Side-chain swaps in a minibinder against a DUF7352 protein

The binder covers a patch of strands and adjoining loops on the DUF7352 domain-containing protein of Tenacibaculum caenipelagi, where nonpolar and aromatic side chains lie among charged ones. All structures and binding outcomes here are computed rather than measured.

Target sequence: MKRIYKYKLHIKDFQFLELPKGYEILKVDSQFYEIFIWALVDPEAKTEQIELEVFGTGNPIDNFNRKYLGTAFIEQSVCHVFQRIN

Starting binder, 94 residues: MDPEEIIYLLIRLLEYLADIIKNGDNDWKLIILYLALRYNVKMLAEADESEREYYKREIREVLESILEFFKERNNPKYAEIIAFIEEAIEAIEQ

Structure prediction before any mutation:
């Protein structure tokens, strides 16, 4: 049985996140000065690490292969969240 | 350290961070962390006894993130703010 879980991100350029295998990222948004990802998951599945990056608008981005997940707004700050694809 | 002294220390830290941001260190990460700290310090100041530990933990987490932000710069001009943040973390932990 699958569920939608909320995962808190740190305010930093790069981070690892543990998600159950077979996850589907549904949304990126903010709540109370924190960035969250909502994902559809099987809570009984083994977890795996994914690699997340957060860029501000106008930040340089290299040619690493990435999947855009969403953009969160915290007042005037705009945070674009990507997953590195290995 | 008593609650009023901790809040006073954190307000002084907020003023210092605001000055750093005003003088051109306006990285989006620092701005968000400053806002998060300001919010949680306000909540701690308004908290009843049952809520204080929650907001102290939130503040500690934000302070650790701000500390990391400045340490990653590896720049001597941030030595004073780094020491101030370390003092604030110690005061919260008692």
């Amino acid at each position: 049985m699958k569920r939608i879980y909320k995962y808190k991100l740190h305010i930093k350029d790069f981070q690892f996140l543990e998600l159950p295998k077979g996850y589907e990222i549904l949304k990126v948004d903010s709540q109370f000065y924190e960035i969250f990802i909502w994902a559809l998951v099987d809570p009984e599945a083994k977890t795996e690490q994914i690699e997340l990056e957060v860029f501000g608008t106008g930040n340089p981005i290299d040619n690493f292969n990435r999947k855009y997940l969403g953009t969160a707004f915290i007042e005037q700050s705009v945070c674009h969240v990507f997953q590195r694809i290995n | 350290m008593d609650p009023e002294e901790i809040i006073y220390l954190l307000i002084r830290l907020l003023e210092y961070l605001a000055d750093i941001i005003k003088n051109g260190d306006n990285d989006w990460k620092l701005i968000i962390l400053y806002l998060a700290l300001r919010y949680n310090v306000k909540m701690l100041a308004e908290a009843d006894e049952s809520e204080r530990e929650y907001y102290k933990r939130e503040i500690r987490e934000v302070l650790e993130s701000i500390l990391e932000f400045f340490k990653e710069r590896n720049n001597p001009k941030y030595a004073e703010i780094i020491a101030f943040i370390e003092e604030a973390i110690e005061a919260i932990e008692q």

On binder helix 2, W28 rests against target V54, F55, G56 and C79 and hydrogen-bonds to N59. Binder K29, I32 and L33 gather around target I11, while binder L35 and Y39 meet target Y33. On helix 3, E61 and E68 form salt bridges with target K8 and K12, respectively. Every swap is made in the binder, starting from the best design so far, called the reference.

Trial 1 makes S65→Q in helix 3, which on this prediction would strengthen binding. Serine has no lasting target contact, whereas glutamine lies against target H10 and hydrogen-bonds to the backbone of target I11. Its extra length probably brings a polar group within reach of that loop. The swap is kept.

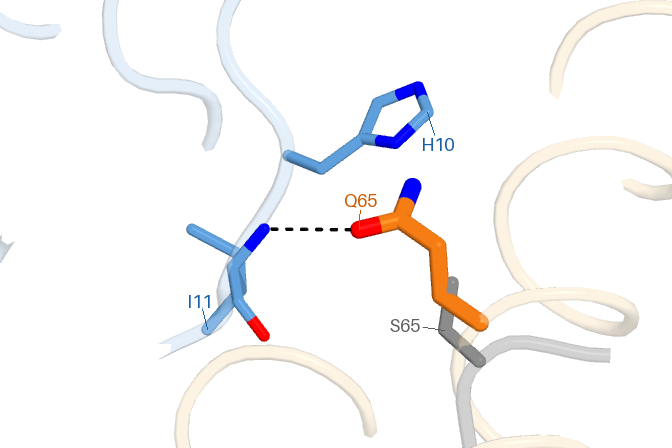
S65→Q beside target H10 and I11, with the old side chain gray, the new one orange and target residues blue. These views use one predicted model apiece and draw its polar contacts as dashes; the discussion ignores those that don't recur across predictions.

Trial 2 combines V41→T and E58→R, and the predicted consequence is a gain in binding. Position 58, on helix 3, trades a salt bridge with target K8 for one with target E34, and its like-charged neighbor becomes K8 instead of E34. Position 41 stays off the target. The charge reversal is the likelier cause, though it is not tested alone. Both swaps enter the reference.

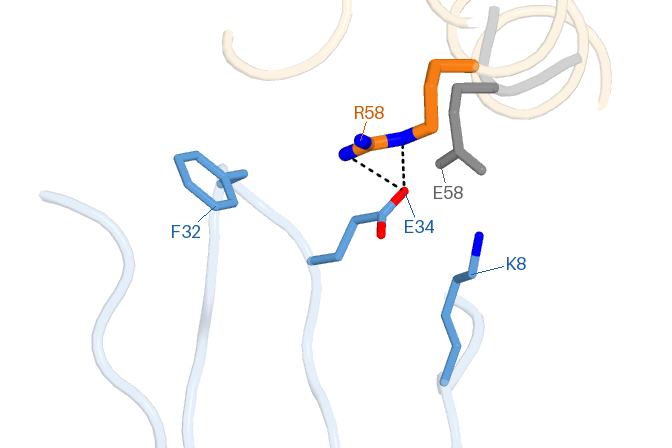
E58→R with target K8, F32 and E34.

With L9→I, D19→L and R52→Q applied in trial 3, binding is expected to be maintained. These positions in helices 1 and 3 do not engage the target before or after, and the reference stands.

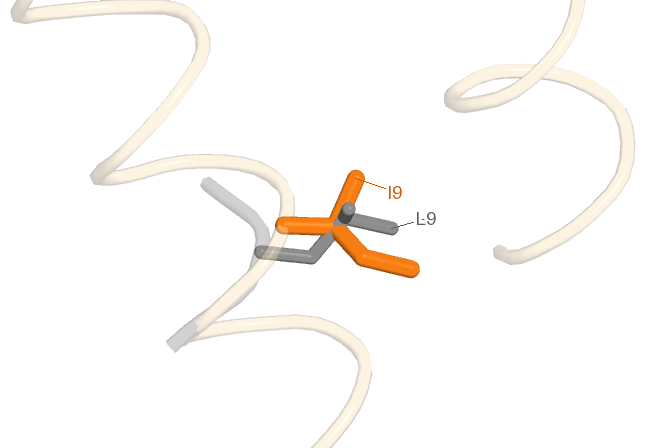
L9→I, with no target residue close enough to draw.

Trial 4 makes K29→V in helix 2, which as modelled would make binding far weaker. Lysine lies along target I11, K12 and D13 and forms a salt bridge with D13. Valine retains only I11, and binder W28 also loses target G56. This loop appears to favor a long, positively charged side chain, and lysine stays.

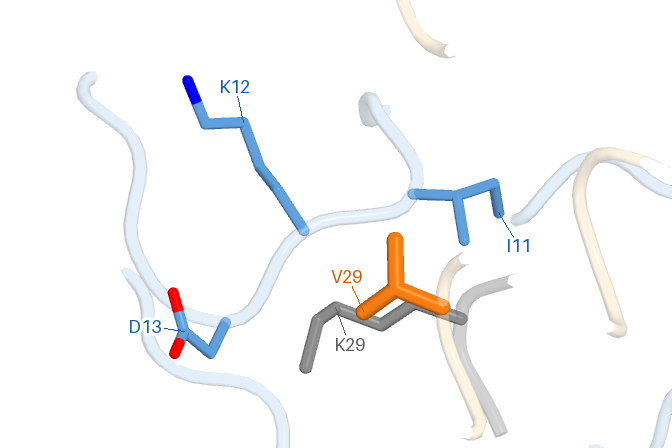
K29→V with target I11, K12 and D13.

For A36→S, R58→L and Q65→H in trial 5, the computed consequence is a large loss of binding. Leucine gives up the salt bridge to target E34. Histidine touches and hydrogen-bonds to target H10 but loses the bond to the target I11 backbone. Serine, on helix 2, only grazes target Y33 and E34. The lost polar links plausibly matter, but their effects cannot be separated, and none of the swaps is kept.

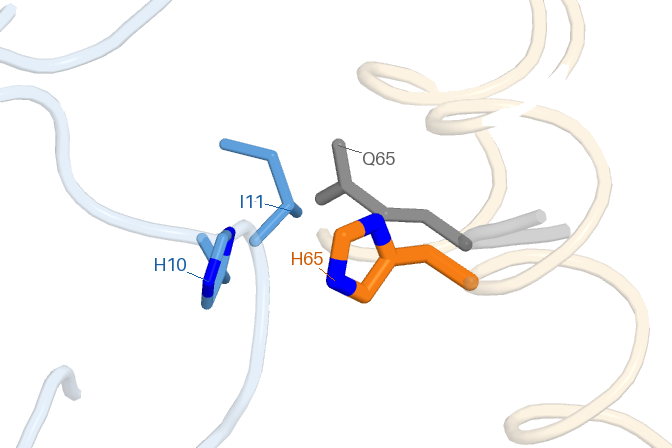
Q65→H with target H10 and I11.

With binder I11→T and I31→N applied in trial 6, predicted binding is about the same. The binder's own position 11, in helix 1, makes no steady contact, and either residue at 31 merely brushes target S77. There seems to be little interface packing to lose, and the reference is unchanged.

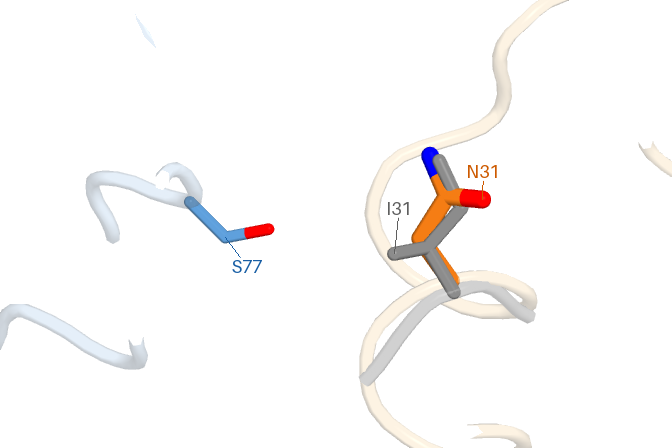
I31→N with target S77.

Trial 7 makes K29→H, I31→L and Y39→W, all in helix 2, and on this prediction binding would be weaker. Histidine still meets target I11 and K12 but replaces the D13 salt bridge with a hydrogen bond. Position 31 remains marginal, and tryptophan covers target F32 and Y33 as tyrosine does. Histidine is mostly neutral, so loss of charge would fit both this result and K29→V, although the other swaps may contribute. The set is dropped.

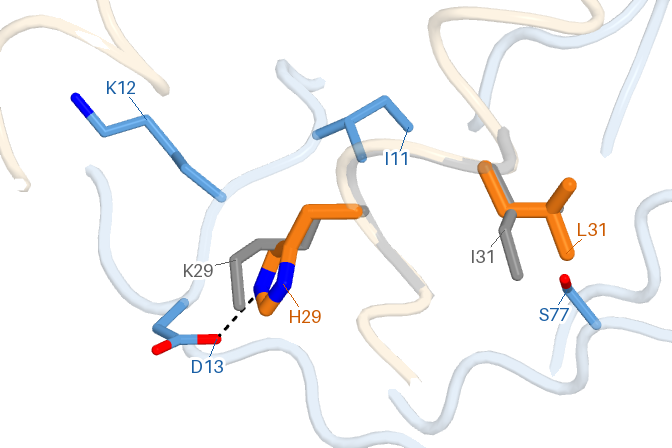
K29→H and I31→L with target I11, K12, D13 and S77.

Trial 8 combines W28→M, A36→S and E61→Y, with a large predicted loss of binding. The variant cannot be placed reliably on the target, so its contacts are unknown. In the reference, W28 lies on target V54, G56 and C79, and E61 pairs with target K8. Removing the broad ring or the charge could be costly, and an effect of serine at 36 cannot be excluded. The reference stands.

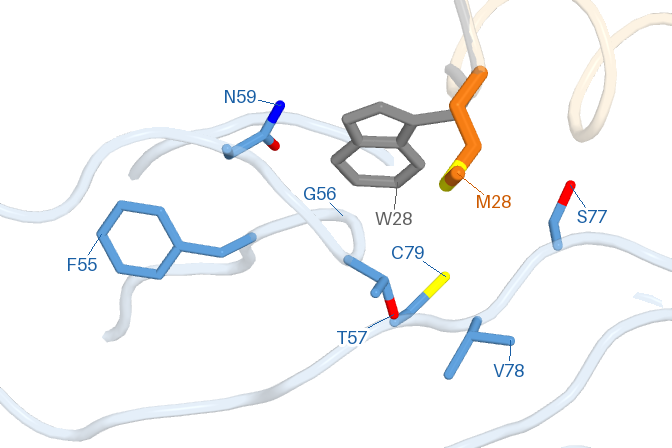
W28→M laid onto the earlier design's pose, with target F55, G56, T57, N59, S77, V78 and C79.

With L35→N applied to helix 2 in trial 9, binding is expected to be reduced. Leucine contacts target Y33 and E75, while asparagine keeps only Y33. Binder A36 now settles against Y33 and binder R58 is no longer close to target K8, but these shifts apparently do not compensate. A nonpolar side chain seems to fit better here, and leucine is retained.

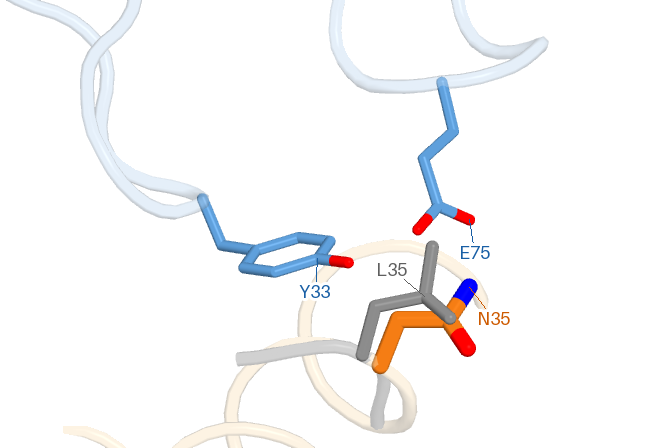
L35→N with target Y33 and E75.

Trial 10 makes K29→T, I32→V and A36→L, which as computed would make binding far weaker. No dependable bound arrangement emerges. Threonine cannot supply the salt bridge to target D13, in line with the earlier swaps at 29, and leucine may crowd target Y33, which alanine only skims. The effect of valine cannot be separated from these, and the variant is set aside.

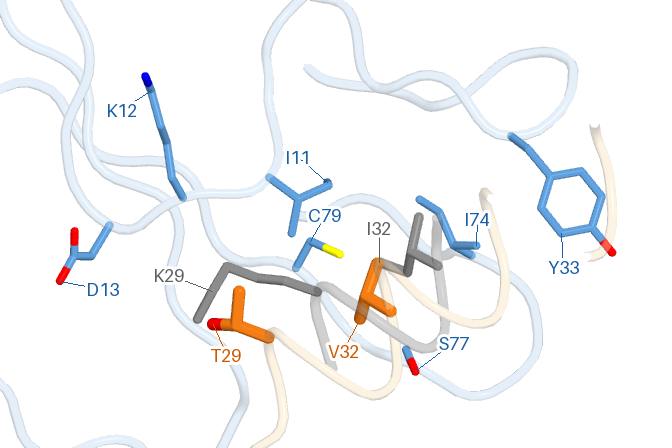
I32→V and K29→T with target I11, K12, D13, Y33, I74, S77 and C79.

For L35→M, A36→I and Q65→L in trial 11, the predicted consequence is a large loss of binding. The binder's placement is again uncertain. Leucine at 65 lacks the amide that bonds to the target I11 backbone, and the other swaps reshape the surface facing target Y33. Any of them could contribute, and none is kept.

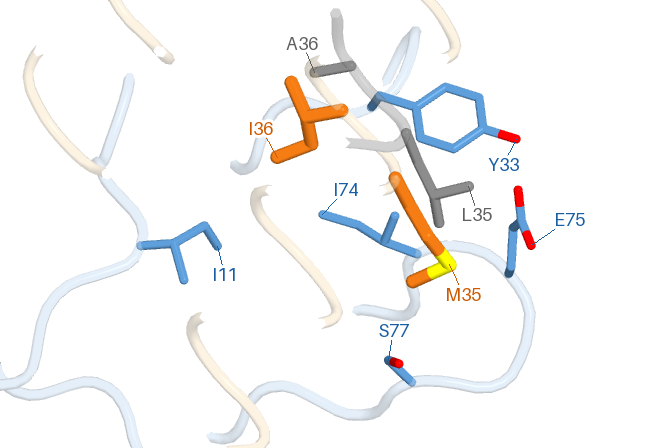
L35→M and A36→I with target I11, Y33, I74, E75 and S77.

With I32→K applied in trial 12, modelled binding is greatly reduced. Isoleucine sits against target I11, I74 and S77, whereas the lysine variant has no reliable placement. The likely cost is burying a charge in a largely nonpolar site. The swap is discarded.

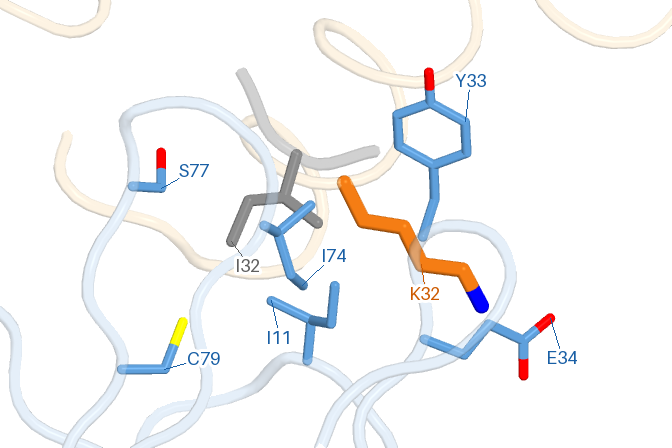
I32→K with target I11, Y33, E34, I74, S77 and C79.

Trial 13 makes I32→V, E61→D and V62→T, and on this prediction binding would be stronger. Valine keeps target I11 and I74 but releases S77. Aspartate, like glutamate, pairs with target K8 while lying near the like-charged E34, and position 62 stays out of contact. Elsewhere, binder W28 gains target I11, and binder R58 hydrogen-bonds to the target F32 backbone and is no longer near K8. Shorter side chains may let the helices seat better, but no single swap can be credited. All three enter the reference.

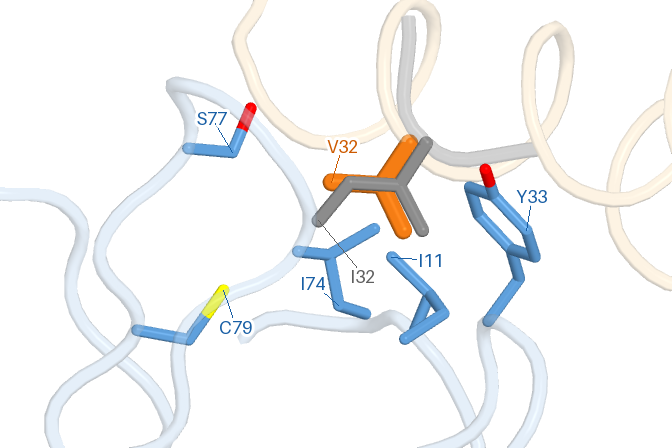
I32→V with target I11, Y33, I74, S77 and C79.

Trial 14 combines D25→S, R73→Q and N75→D, with essentially no difference in predicted binding. Positions 25 and 75 lie in loops and 73 in helix 3, all without lasting target contacts. The reference stands.

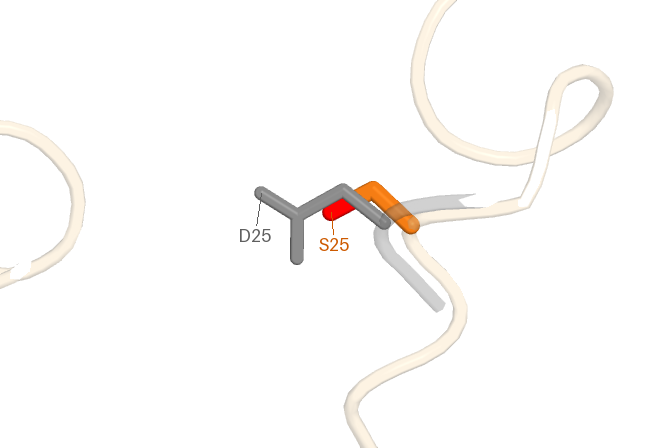
D25→S, with no target residue near enough to show.

With N40→G and R60→H applied in trial 15, binding is expected to be maintained. Neither position, in helices 2 and 3 respectively, engages the target. Binder R58 adds packing against target E34 without evident benefit, and the swaps are not adopted.

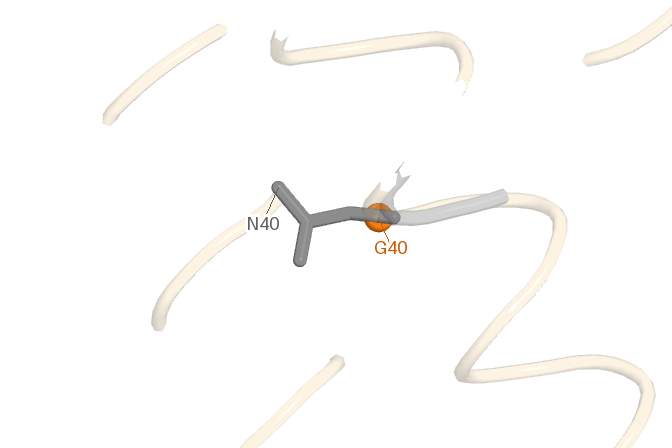
N40→G, with no target residue in drawing range.

Trial 16 makes M43→K in helix 2 and F84→L in helix 4, which as modelled would leave binding about the same. Old and new side chains alike lack steady target contacts, and neither swap is kept.

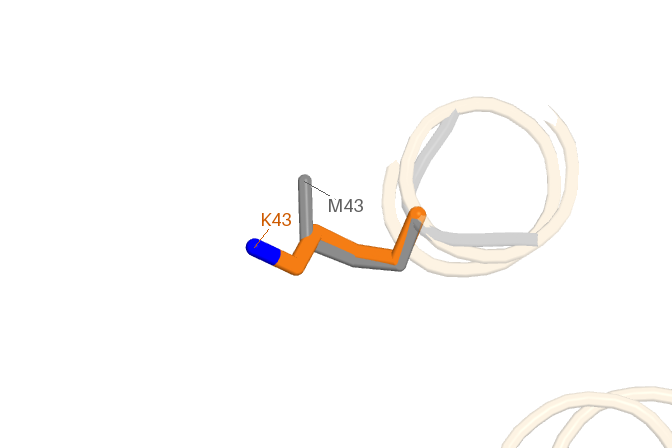
M43→K, with no target residue close enough to appear.

For F84→L alone in trial 17, computed binding shows no clear difference. Neither residue engages the target, and the result suggests that the preceding pair hides no opposing effects. Phenylalanine stays.

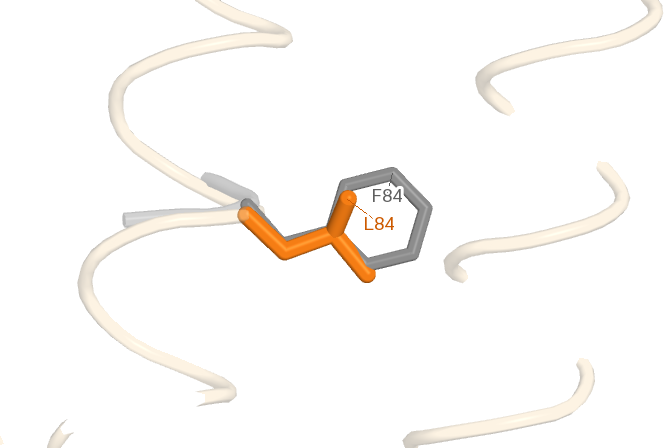
F84→L, with no target residue near enough to draw.

With E86→K applied in trial 18, predicted binding is maintained. This charge reversal in helix 4 has no target partner before or after, which probably explains its neutrality. It is not carried forward.

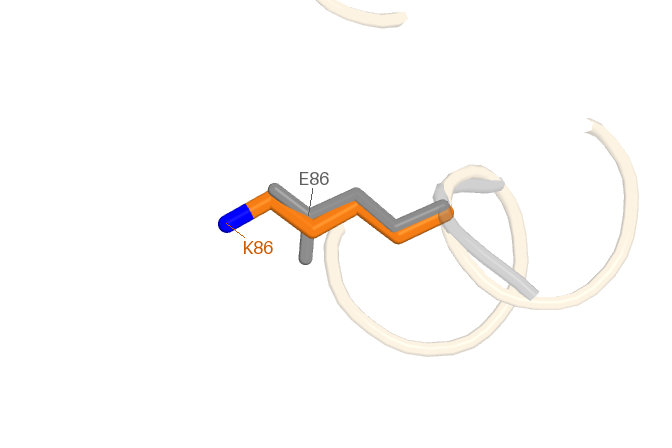
E86→K, with no target residue close enough to show.

The best design overall is that of trial 13, carrying I32→V, V41→T, E58→R, E61→D, V62→T and S65→Q. It is predicted to bind far better than the start, and its interface is modelled with confidence.

Final binder: MDPEEIIYLLIRLLEYLADIIKNGDNDWKLIVLYLALRYNTKMLAEADESEREYYKRRIRDTLEQILEFFKERNNPKYAEIIAFIEEAIEAIEQ

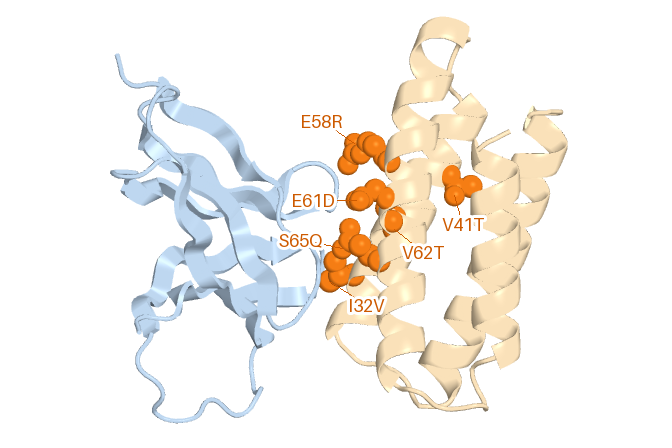
The whole final complex, with the target pale blue, the binder pale orange and side chains that differ from the start as orange spheres.

The predictions favor a largely nonpolar face on binder helix 2. W28 spreads a broad ring over target I11, V54, F55, G56 and C79 and hydrogen-bonds to N59. Valine or isoleucine at 32 fits against target I11 and I74, with binder L33 also on I11. Binder L35 and the aromatic Y39 cover target Y33 and reach target E75 and F32, respectively.

Around this face, they favor matched polar partners: binder K29 for target D13, R58 for target E34, and Q65 for target H10 and the I11 backbone. Binder R38, an acidic residue at 61, and E68 add salt bridges to target E75, K8 and K12, respectively, though their individual worth is untested. Single swaps argue against lysine at 32, a short uncharged residue at 29 and a small polar one at 35. Combined swaps suggest, less firmly, keeping the ring at 28 and alanine at 36. Swaps confined to positions off the interface offer no predicted gain.